# Mutating a nanobody against a bacterial putative addiction module antidote protein

The target is a putative addiction module antidote protein from bacteria: MAKTYRTHEEATVEMFRKDPQLAADYLNSVLEDGDETDLMLALRTLSKAFGGVQEVARQADVNAHTLYRTLSEKGNPELKTLSAILKAMGMRLAIQPLSPQGQHQAHT

The starting nanobody, numbered sequentially along its chain, is: QLQLVESGGGLVQAGGSLRLSCTASGSAAIMGWFRQGPGKEREFVAVISRGAIPIYYVDSVKGRFTISRDNAKNTLYLQMNSLKSEDTAVYYCAASLRYTLDFGYWGKGTRVTVSS

Predicted starting complex, target first:
Amino acid sequence: MAKTYRTHEEATVEMFRKDPQLAADYLNSVLEDGDETDLMLALRTLSKAFGGVQEVARQADVNAHTLYRTLSEKGNPELKTLSAILKAMGMRLAIQPLSPQGQHQAHT
Amino acid sequence: QLQLVESGGGLVQAGGSLRLSCTASGSAAIMGWFRQGPGKEREFVAVISRGAIPIYYVDSVKGRFTISRDNAKNTLYLQMNSLKSEDTAVYYCAASLRYTLDFGYWGKGTRVTVSS
């Protein structure tokens, strides 16, 4: 694949734009297998499909510099900030029971 | 530093099946299959999370291809059924160590040829 980063980025953006449910499915898989750091990095990836971090910050009414820091390995947003970011991407928080097959292999 | 080695490619008649494997030298958060057909750009085929939940299939393979992984063996699979001539391509295994779709690690590819 020539120019791997640019090619992957364009394909990823197109993939999420064509299927908004895919963005939710991606984030839910991260929540099932990963941690809060993984969630922040996944949101950074998705932001590219929603106009980039600057546009997401504008729609979420969050300072853009703060959002760049939030969507990093050490980001730890307040719940209101996380909800606003998700809303800017057309999503909302939902509660589901824990899966017995999360990131741990089932022992049964 | 993650190494990926694909296997299972070959020549198969249309309507047939193949199973591709990719062995990784360590664990990865996201893995996927890509393919590049003659004269075409490389495209996503399928993507799977560490929890073995498929995230994505390109429309042309839905219902025919199944991505799966065995984390104990660090091995990714692609079961390809009902193969068509348009599936002819070099298939690449790819991986990301983080939960991003910025795949930084790639195998050398395995060739699949589907004859009519």

All structures and outcomes here are computed predictions, and none rests on a measured affinity.

## Ile55→Leu + Asp102→Ser

How would Ile55→Leu + Asp102→Ser change the binder's interaction with the target?

Result: It is predicted to change little. Reshaping a hydrophobic side chain and removing a negative charge leaves the nanobody, like the starting design, without a reliable position on the target.

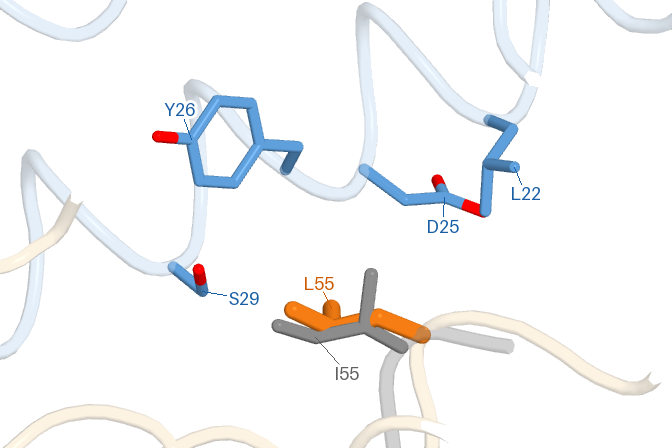
Ile55→Leu with target Leu22, Asp25, Tyr26 and Ser29, showing the old side chain in gray, the new in orange and target residues in blue. The close-ups each come from a single predicted structure, whose polar contacts are dashed; only those that persist from model to model count as bonds in the text.

## Arg50→His + Thr100→Gln

Is the Arg50→His + Thr100→Gln variant a stronger or weaker binder than the working design?

Result: Neither, it is predicted to be about on par. Neither version docks convincingly, so there are no contacts to compare.

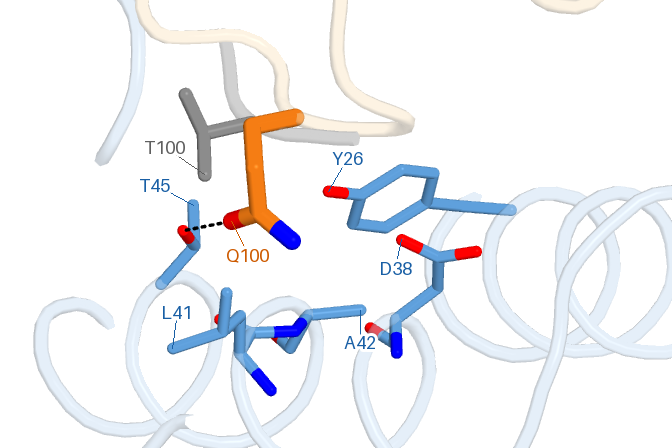
Thr100→Gln with target Tyr26, Asp38, Leu41 and Thr45.

## Ile55→Ala

Is the interaction likely to be reinforced by Ile55→Ala?

Result: No, it is expected to stay as it is. Trimming this side chain to a methyl group leaves the binder's placement unresolved.

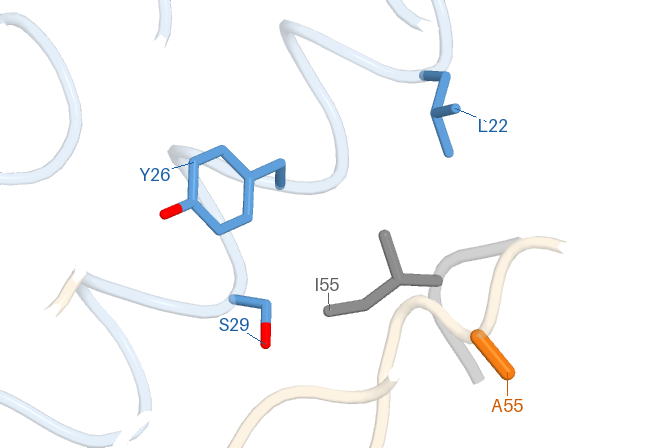
Ile55→Ala with target Leu22, Tyr26 and Ser29.

## Tyr56→Leu + Arg98→Ser

With Tyr56→Leu + Arg98→Ser, would the binder hold the target more firmly?

Result: No, the modelled hold is about as firm as before. This variant does settle into place, with its Leu56 against target Leu22 and its Ser98 lacking a steady partner, but it is not kept.

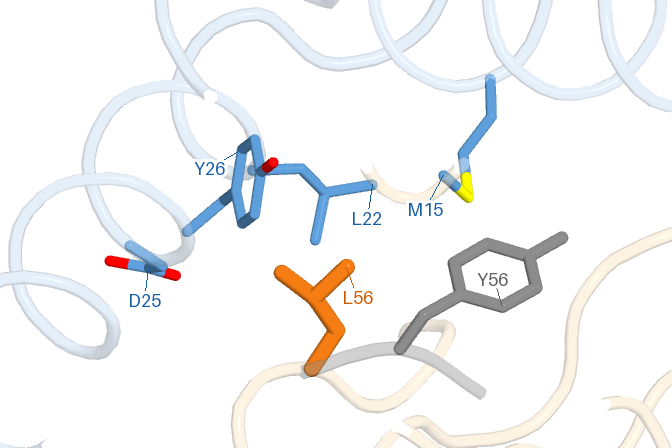
Tyr56→Leu with target Met15, Leu22, Asp25 and Tyr26.

## Gly51→Lys + Leu101→Asn

Does Gly51→Lys + Leu101→Asn raise, lower or preserve binding?

Result: It lowers predicted binding. The pair adds a positive charge and makes a hydrophobic side chain polar, but no dependable contacts explain the loss.

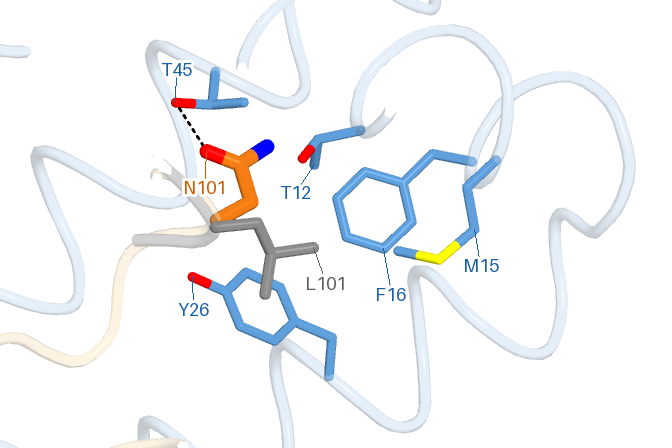
Leu101→Asn with target Thr12, Met15, Phe16 and Tyr26.

## Arg50→Asn + Tyr56→Phe

How would Arg50→Asn + Tyr56→Phe change the interaction?

Result: No real change is predicted. The binder loses a charge and a hydroxyl, and its position remains uncertain.

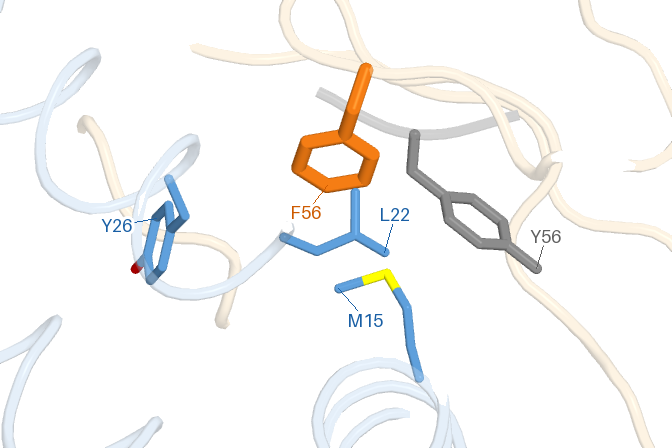
Tyr56→Phe with target Met15, Leu22 and Tyr26.

## Ser49→Tyr + Arg98→Pro

Is the Ser49→Tyr + Arg98→Pro variant a stronger or weaker binder than the working design?

Result: Weaker, by prediction. Tyrosine adds bulk and proline restricts the backbone, but without a trustworthy complex the cause is unclear.

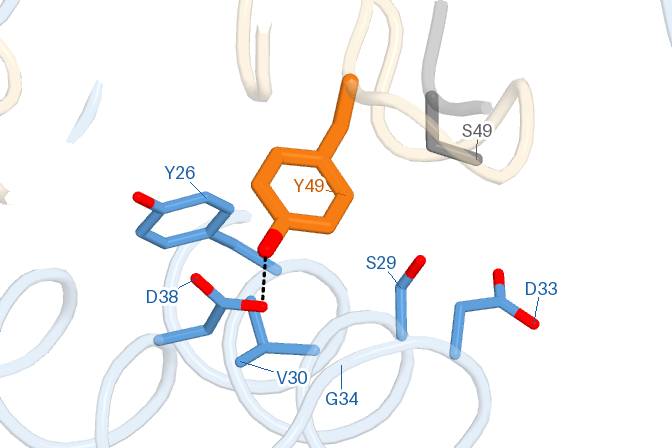
Ser49→Tyr with target Tyr26, Ser29, Val30 and Asp33.

## Thr100→Arg + Leu101→Val

Is the interaction likely to be reinforced by Thr100→Arg + Leu101→Val?

Result: No, it is expected to be undermined. Docking is too uncertain to blame either the added charge or the shorter side chain. The starting sequence remains the working design.

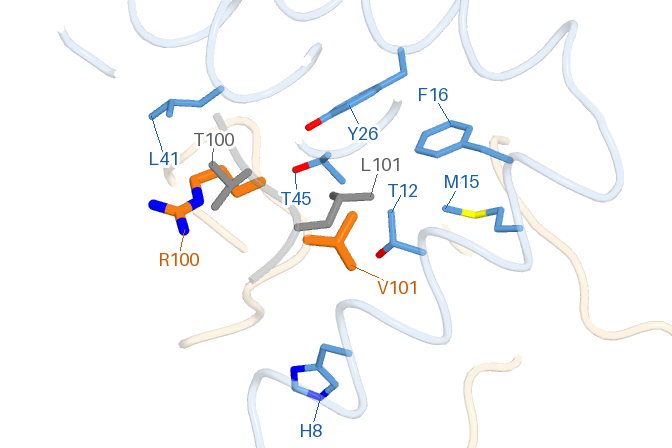
Thr100→Arg + Leu101→Val with target Thr12, Phe16, Leu41 and Thr45.

## Tyr56→Gly + Tyr99→Phe

With Tyr56→Gly + Tyr99→Phe, would the binder hold on more firmly?

Result: No, the computed hold is about the same. One tyrosine loses its side chain and the other its hydroxyl, with no well-defined interface before or after.

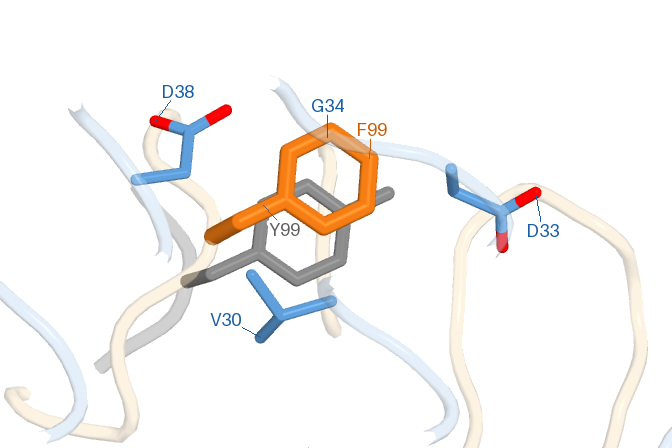
Tyr99→Phe with target Val30, Asp33, Gly34 and Asp38.

## Gly51→Leu + Phe103→Trp

Does Gly51→Leu + Phe103→Trp raise, lower or preserve binding?

Result: It raises predicted binding, and the nanobody now takes a definite position. Its Leu51 lies against target Glu32 and Asp33, while its Trp103 rests on target His8 and hydrogen-bonds to target Thr12.

Leucine offers packing surface that glycine lacks, and tryptophan has a ring NH that phenylalanine lacks. Either or both could account for the gain, and both enter the working design.

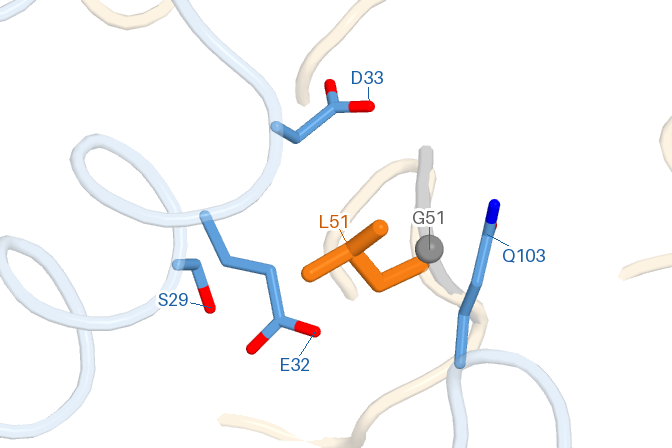
Gly51→Leu with target Ser29, Glu32 and Asp33.

## Tyr56→Met + Thr100→Ser

How would Tyr56→Met + Thr100→Ser change the interaction?

Result: It is predicted to strengthen it. Where binder Tyr56 touches target Met15 and Leu22, Met56 lies along target His8, Ala11, Thr12 and Met15. Binder Ser100 still touches target Leu41 but loses threonine's backbone hydrogen bond to target Thr45.

The binder shifts, bringing its Phe44 and Val47 onto target His8 and giving up a salt bridge between its Arg98 and target Glu73. Flexible methionine may follow the helix better than a rigid ring, though its effect is not isolated. Both mutations are kept.

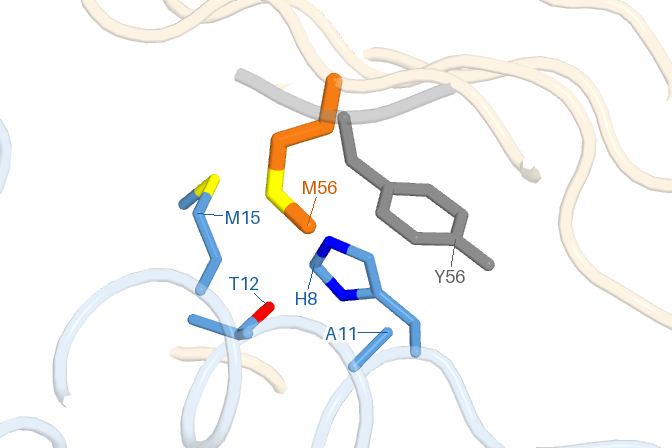
Tyr56→Met with target His8, Ala11, Thr12 and Met15, the old binder overlaid on the new pose.

## Arg98→Ser + Tyr99→Phe

Is the Arg98→Ser + Tyr99→Phe variant a stronger or weaker binder than the working design?

Result: Far weaker, by prediction. In the working design, Arg98 forms salt bridges with target Asp35 and Asp38. Binder Tyr99 nestles among target Tyr26, Val30, Asp33 and Asp38 and hydrogen-bonds to Asp33. The variant no longer docks reliably, plausibly because this acidic patch loses its polar partners.

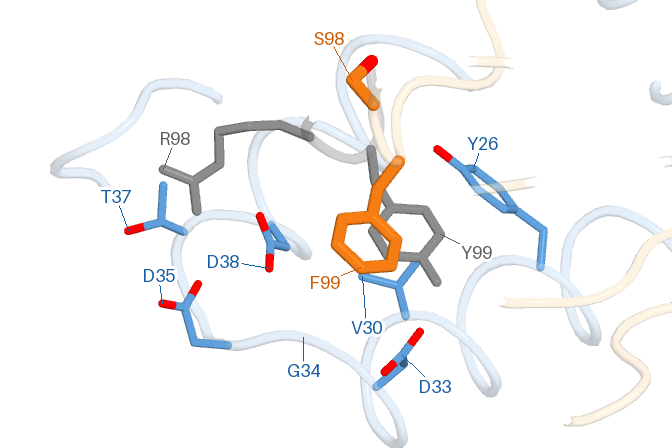
Arg98→Ser + Tyr99→Phe with target Tyr26, Asp33, Asp35 and Asp38.

## Arg98→His + Trp103→His

Is the interaction likely to be reinforced by Arg98→His + Trp103→His?

Result: No, it is expected to be undermined. Binder His98 makes a hydrogen bond to target Asp38 in place of arginine's salt bridges. Binder His103 keeps tryptophan's contact with target His8 and adds a hydrogen bond to it. Short, mostly neutral histidine probably suits the aspartates less well, but the binder also shifts and either mutation may contribute.

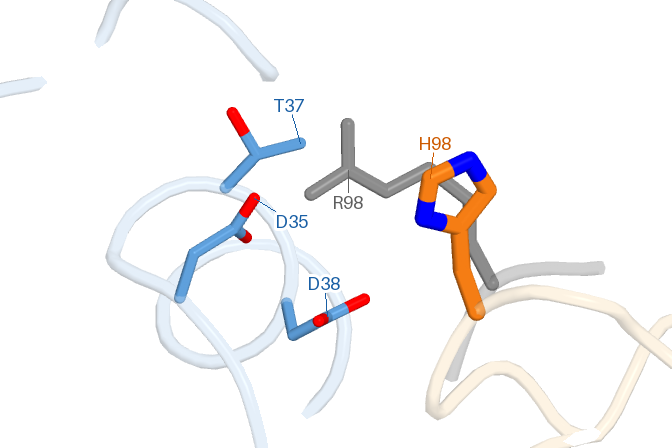
Arg98→His with target Asp35, Thr37 and Asp38.

## Tyr99→Lys

With Tyr99→Lys, would the binder hold the target more firmly?

Result: No, the modelled hold is far less firm, and the binder loses its defined position. A positive charge might seem suited to target Asp33 and Asp38, but lysine presumably cannot replace the ring's packing against target Tyr26 and Val30.

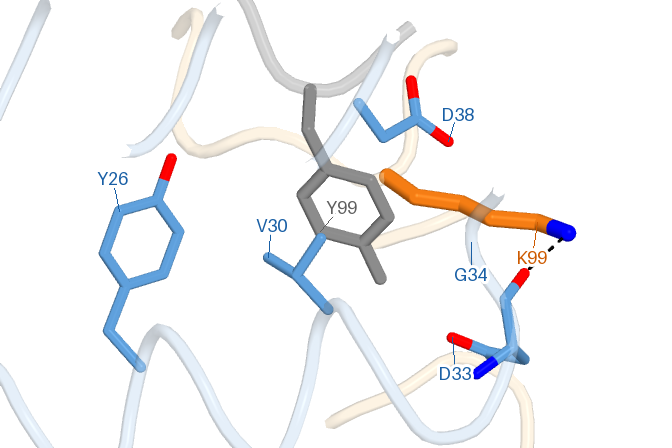
Tyr99→Lys with target Tyr26, Val30, Asp33 and Asp38.

## Arg98→Ser

Does Arg98→Ser alone raise, lower or preserve binding?

Result: It sharply lowers predicted binding. Arginine pairs with target Asp35 and Asp38 and leans on Thr37, whereas serine makes no lasting contact and the binder shifts. This suggests that reach and charge matter here. The mutation's earlier neutrality alongside Tyr56→Leu may reflect a starting design with no settled interface to lose.

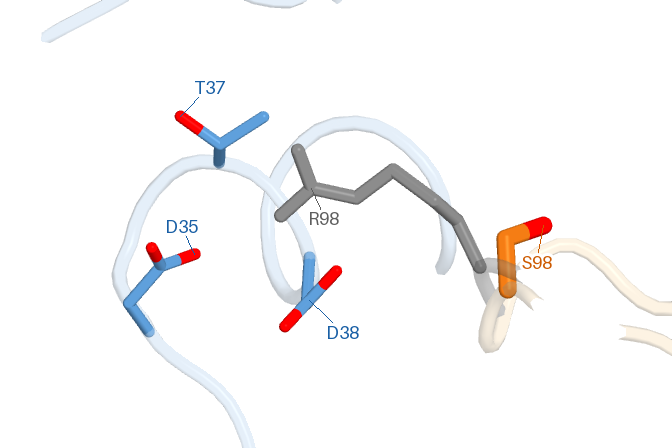
Arg98→Ser with target Asp35, Thr37 and Asp38.

## Tyr99→Phe

How would Tyr99→Phe alone change the interaction?

Result: It is predicted to weaken it greatly, leaving no reliable docking. Only the hydroxyl is removed, which points to its hydrogen bond with target Asp33 as an anchor. Together with the lysine variant, this suggests that the established interface needs both ring and hydroxyl.

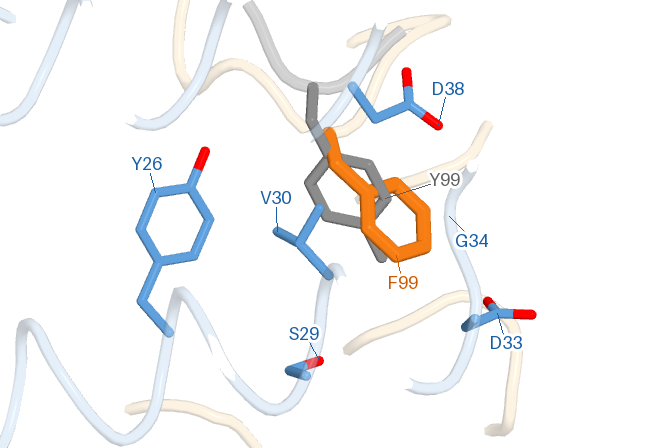
Tyr99→Phe with target Tyr26, Ser29, Val30, Asp33 and Asp38.

## Ala52→Gly + Leu101→Phe

Is the Ala52→Gly + Leu101→Phe variant a stronger or weaker binder than the working design?

Result: Weaker, as computed. Binder Leu101 touches target His8, Glu9 and Thr12, whereas Phe101 meets target Thr12, Phe16 and Tyr26. The binder moves, and its Val47 leaves target His8 and its Pro54 leaves target Met15. The larger ring may displace it, or glycine may loosen the loop, although position 52 has no steady target contact in either form.

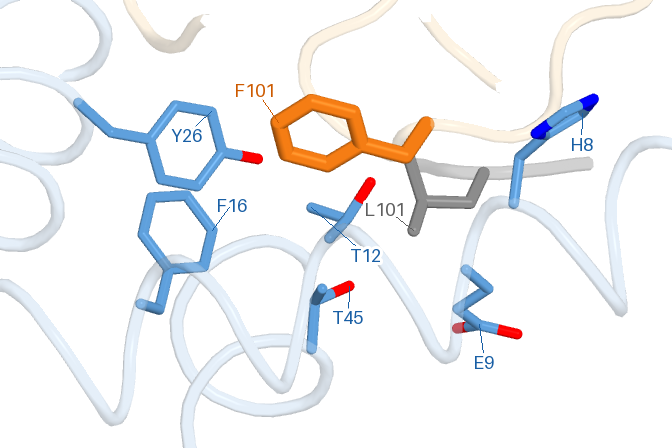
Leu101→Phe with target His8, Glu9, Thr12, Phe16 and Tyr26.

## Arg50→Lys

Is the interaction likely to be reinforced by Arg50→Lys?

Result: No, it is predicted to be undermined. Both side chains touch target Asp33 and form a salt bridge with it, while a backbone hydrogen bond from binder Tyr99 switches from target Asp38 to Ala42. These contacts do not clearly explain the loss.

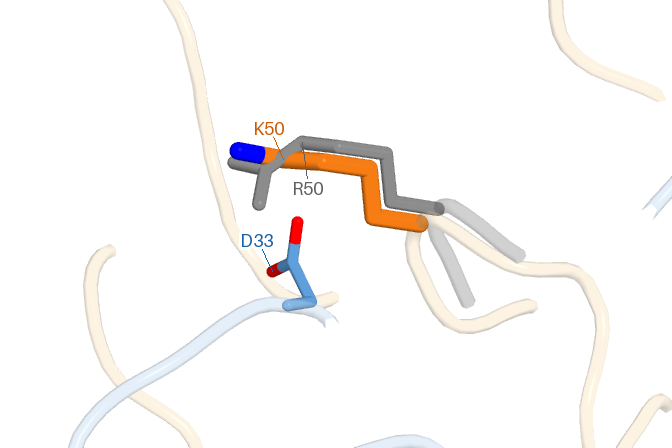
Arg50→Lys with target Asp33.

## Pro54→Leu

With Pro54→Leu, would the binder hold the target more firmly?

Result: Yes, the predicted hold is firmer, and the mutation is kept. Binder Pro54 touches target Met15, Leu22 and Tyr26. Leu54 sits against target Leu22, Asp25 and Tyr26 and adds a backbone hydrogen bond to target Ser29.

Replacing proline frees a backbone NH while keeping a hydrophobic side chain, which may explain the gain. The binder also resettles, its Arg42 reaching target His8 and its Phe44 moving onto target Thr12 and Met15.

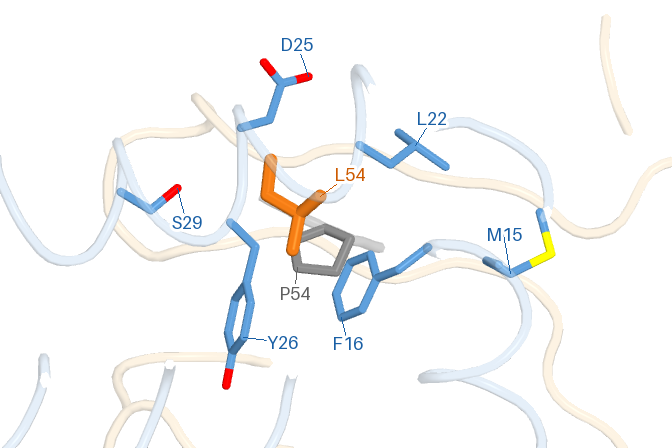
Pro54→Leu with target Met15, Leu22, Asp25, Tyr26 and Ser29.

## Gly51→Leu + Pro54→Leu + Tyr56→Met + Thr100→Ser + Phe103→Trp

The best design carries these five mutations, has a confidently modelled interface and is predicted to bind far better than the start.

Its sequence is: QLQLVESGGGLVQAGGSLRLSCTASGSAAIMGWFRQGPGKEREFVAVISRLAILIMYVDSVKGRFTISRDNAKNTLYLQMNSLKSEDTAVYYCAASLRYSLDWGYWGKGTRVTVSS

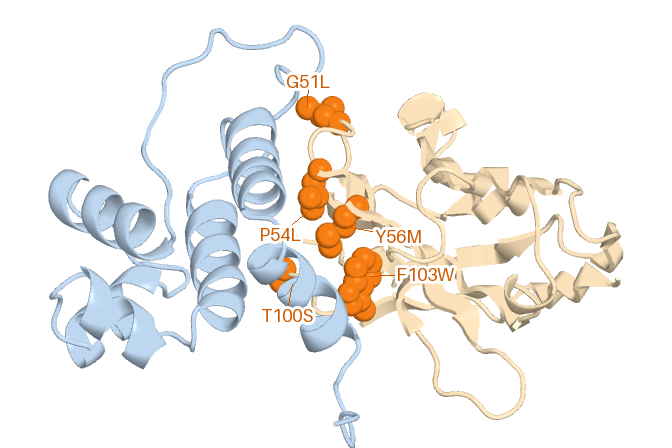
The final complex, with the target in pale blue, the binder in pale orange and the mutated side chains as orange spheres.

## What this target wants from a binder

The predictions favor specific polar partners for the target's acidic patch. Binder Arg98 pairs with target Asp35 and Asp38, and binder Tyr99 supplies a ring for packing and a hydroxyl for target Asp33. Arginine at binder position 50 also engages that aspartate and is preferred to lysine.

Along the target's helices, they favor hydrophobic packing, most clearly from binder Leu54 against target Leu22 and Tyr26. The binder's Leu51 with Trp103, and Met56 with Ser100, are supported only as pairs. Leucine looks safest at binder position 101, beside target Thr12, Val13 and Phe16, although every replacement comes with a second mutation.

Once this interface has formed, the predictions argue most strongly against replacing binder Arg98 with a small neutral residue, removing the hydroxyl of binder Tyr99, or trading its ring for a positive charge.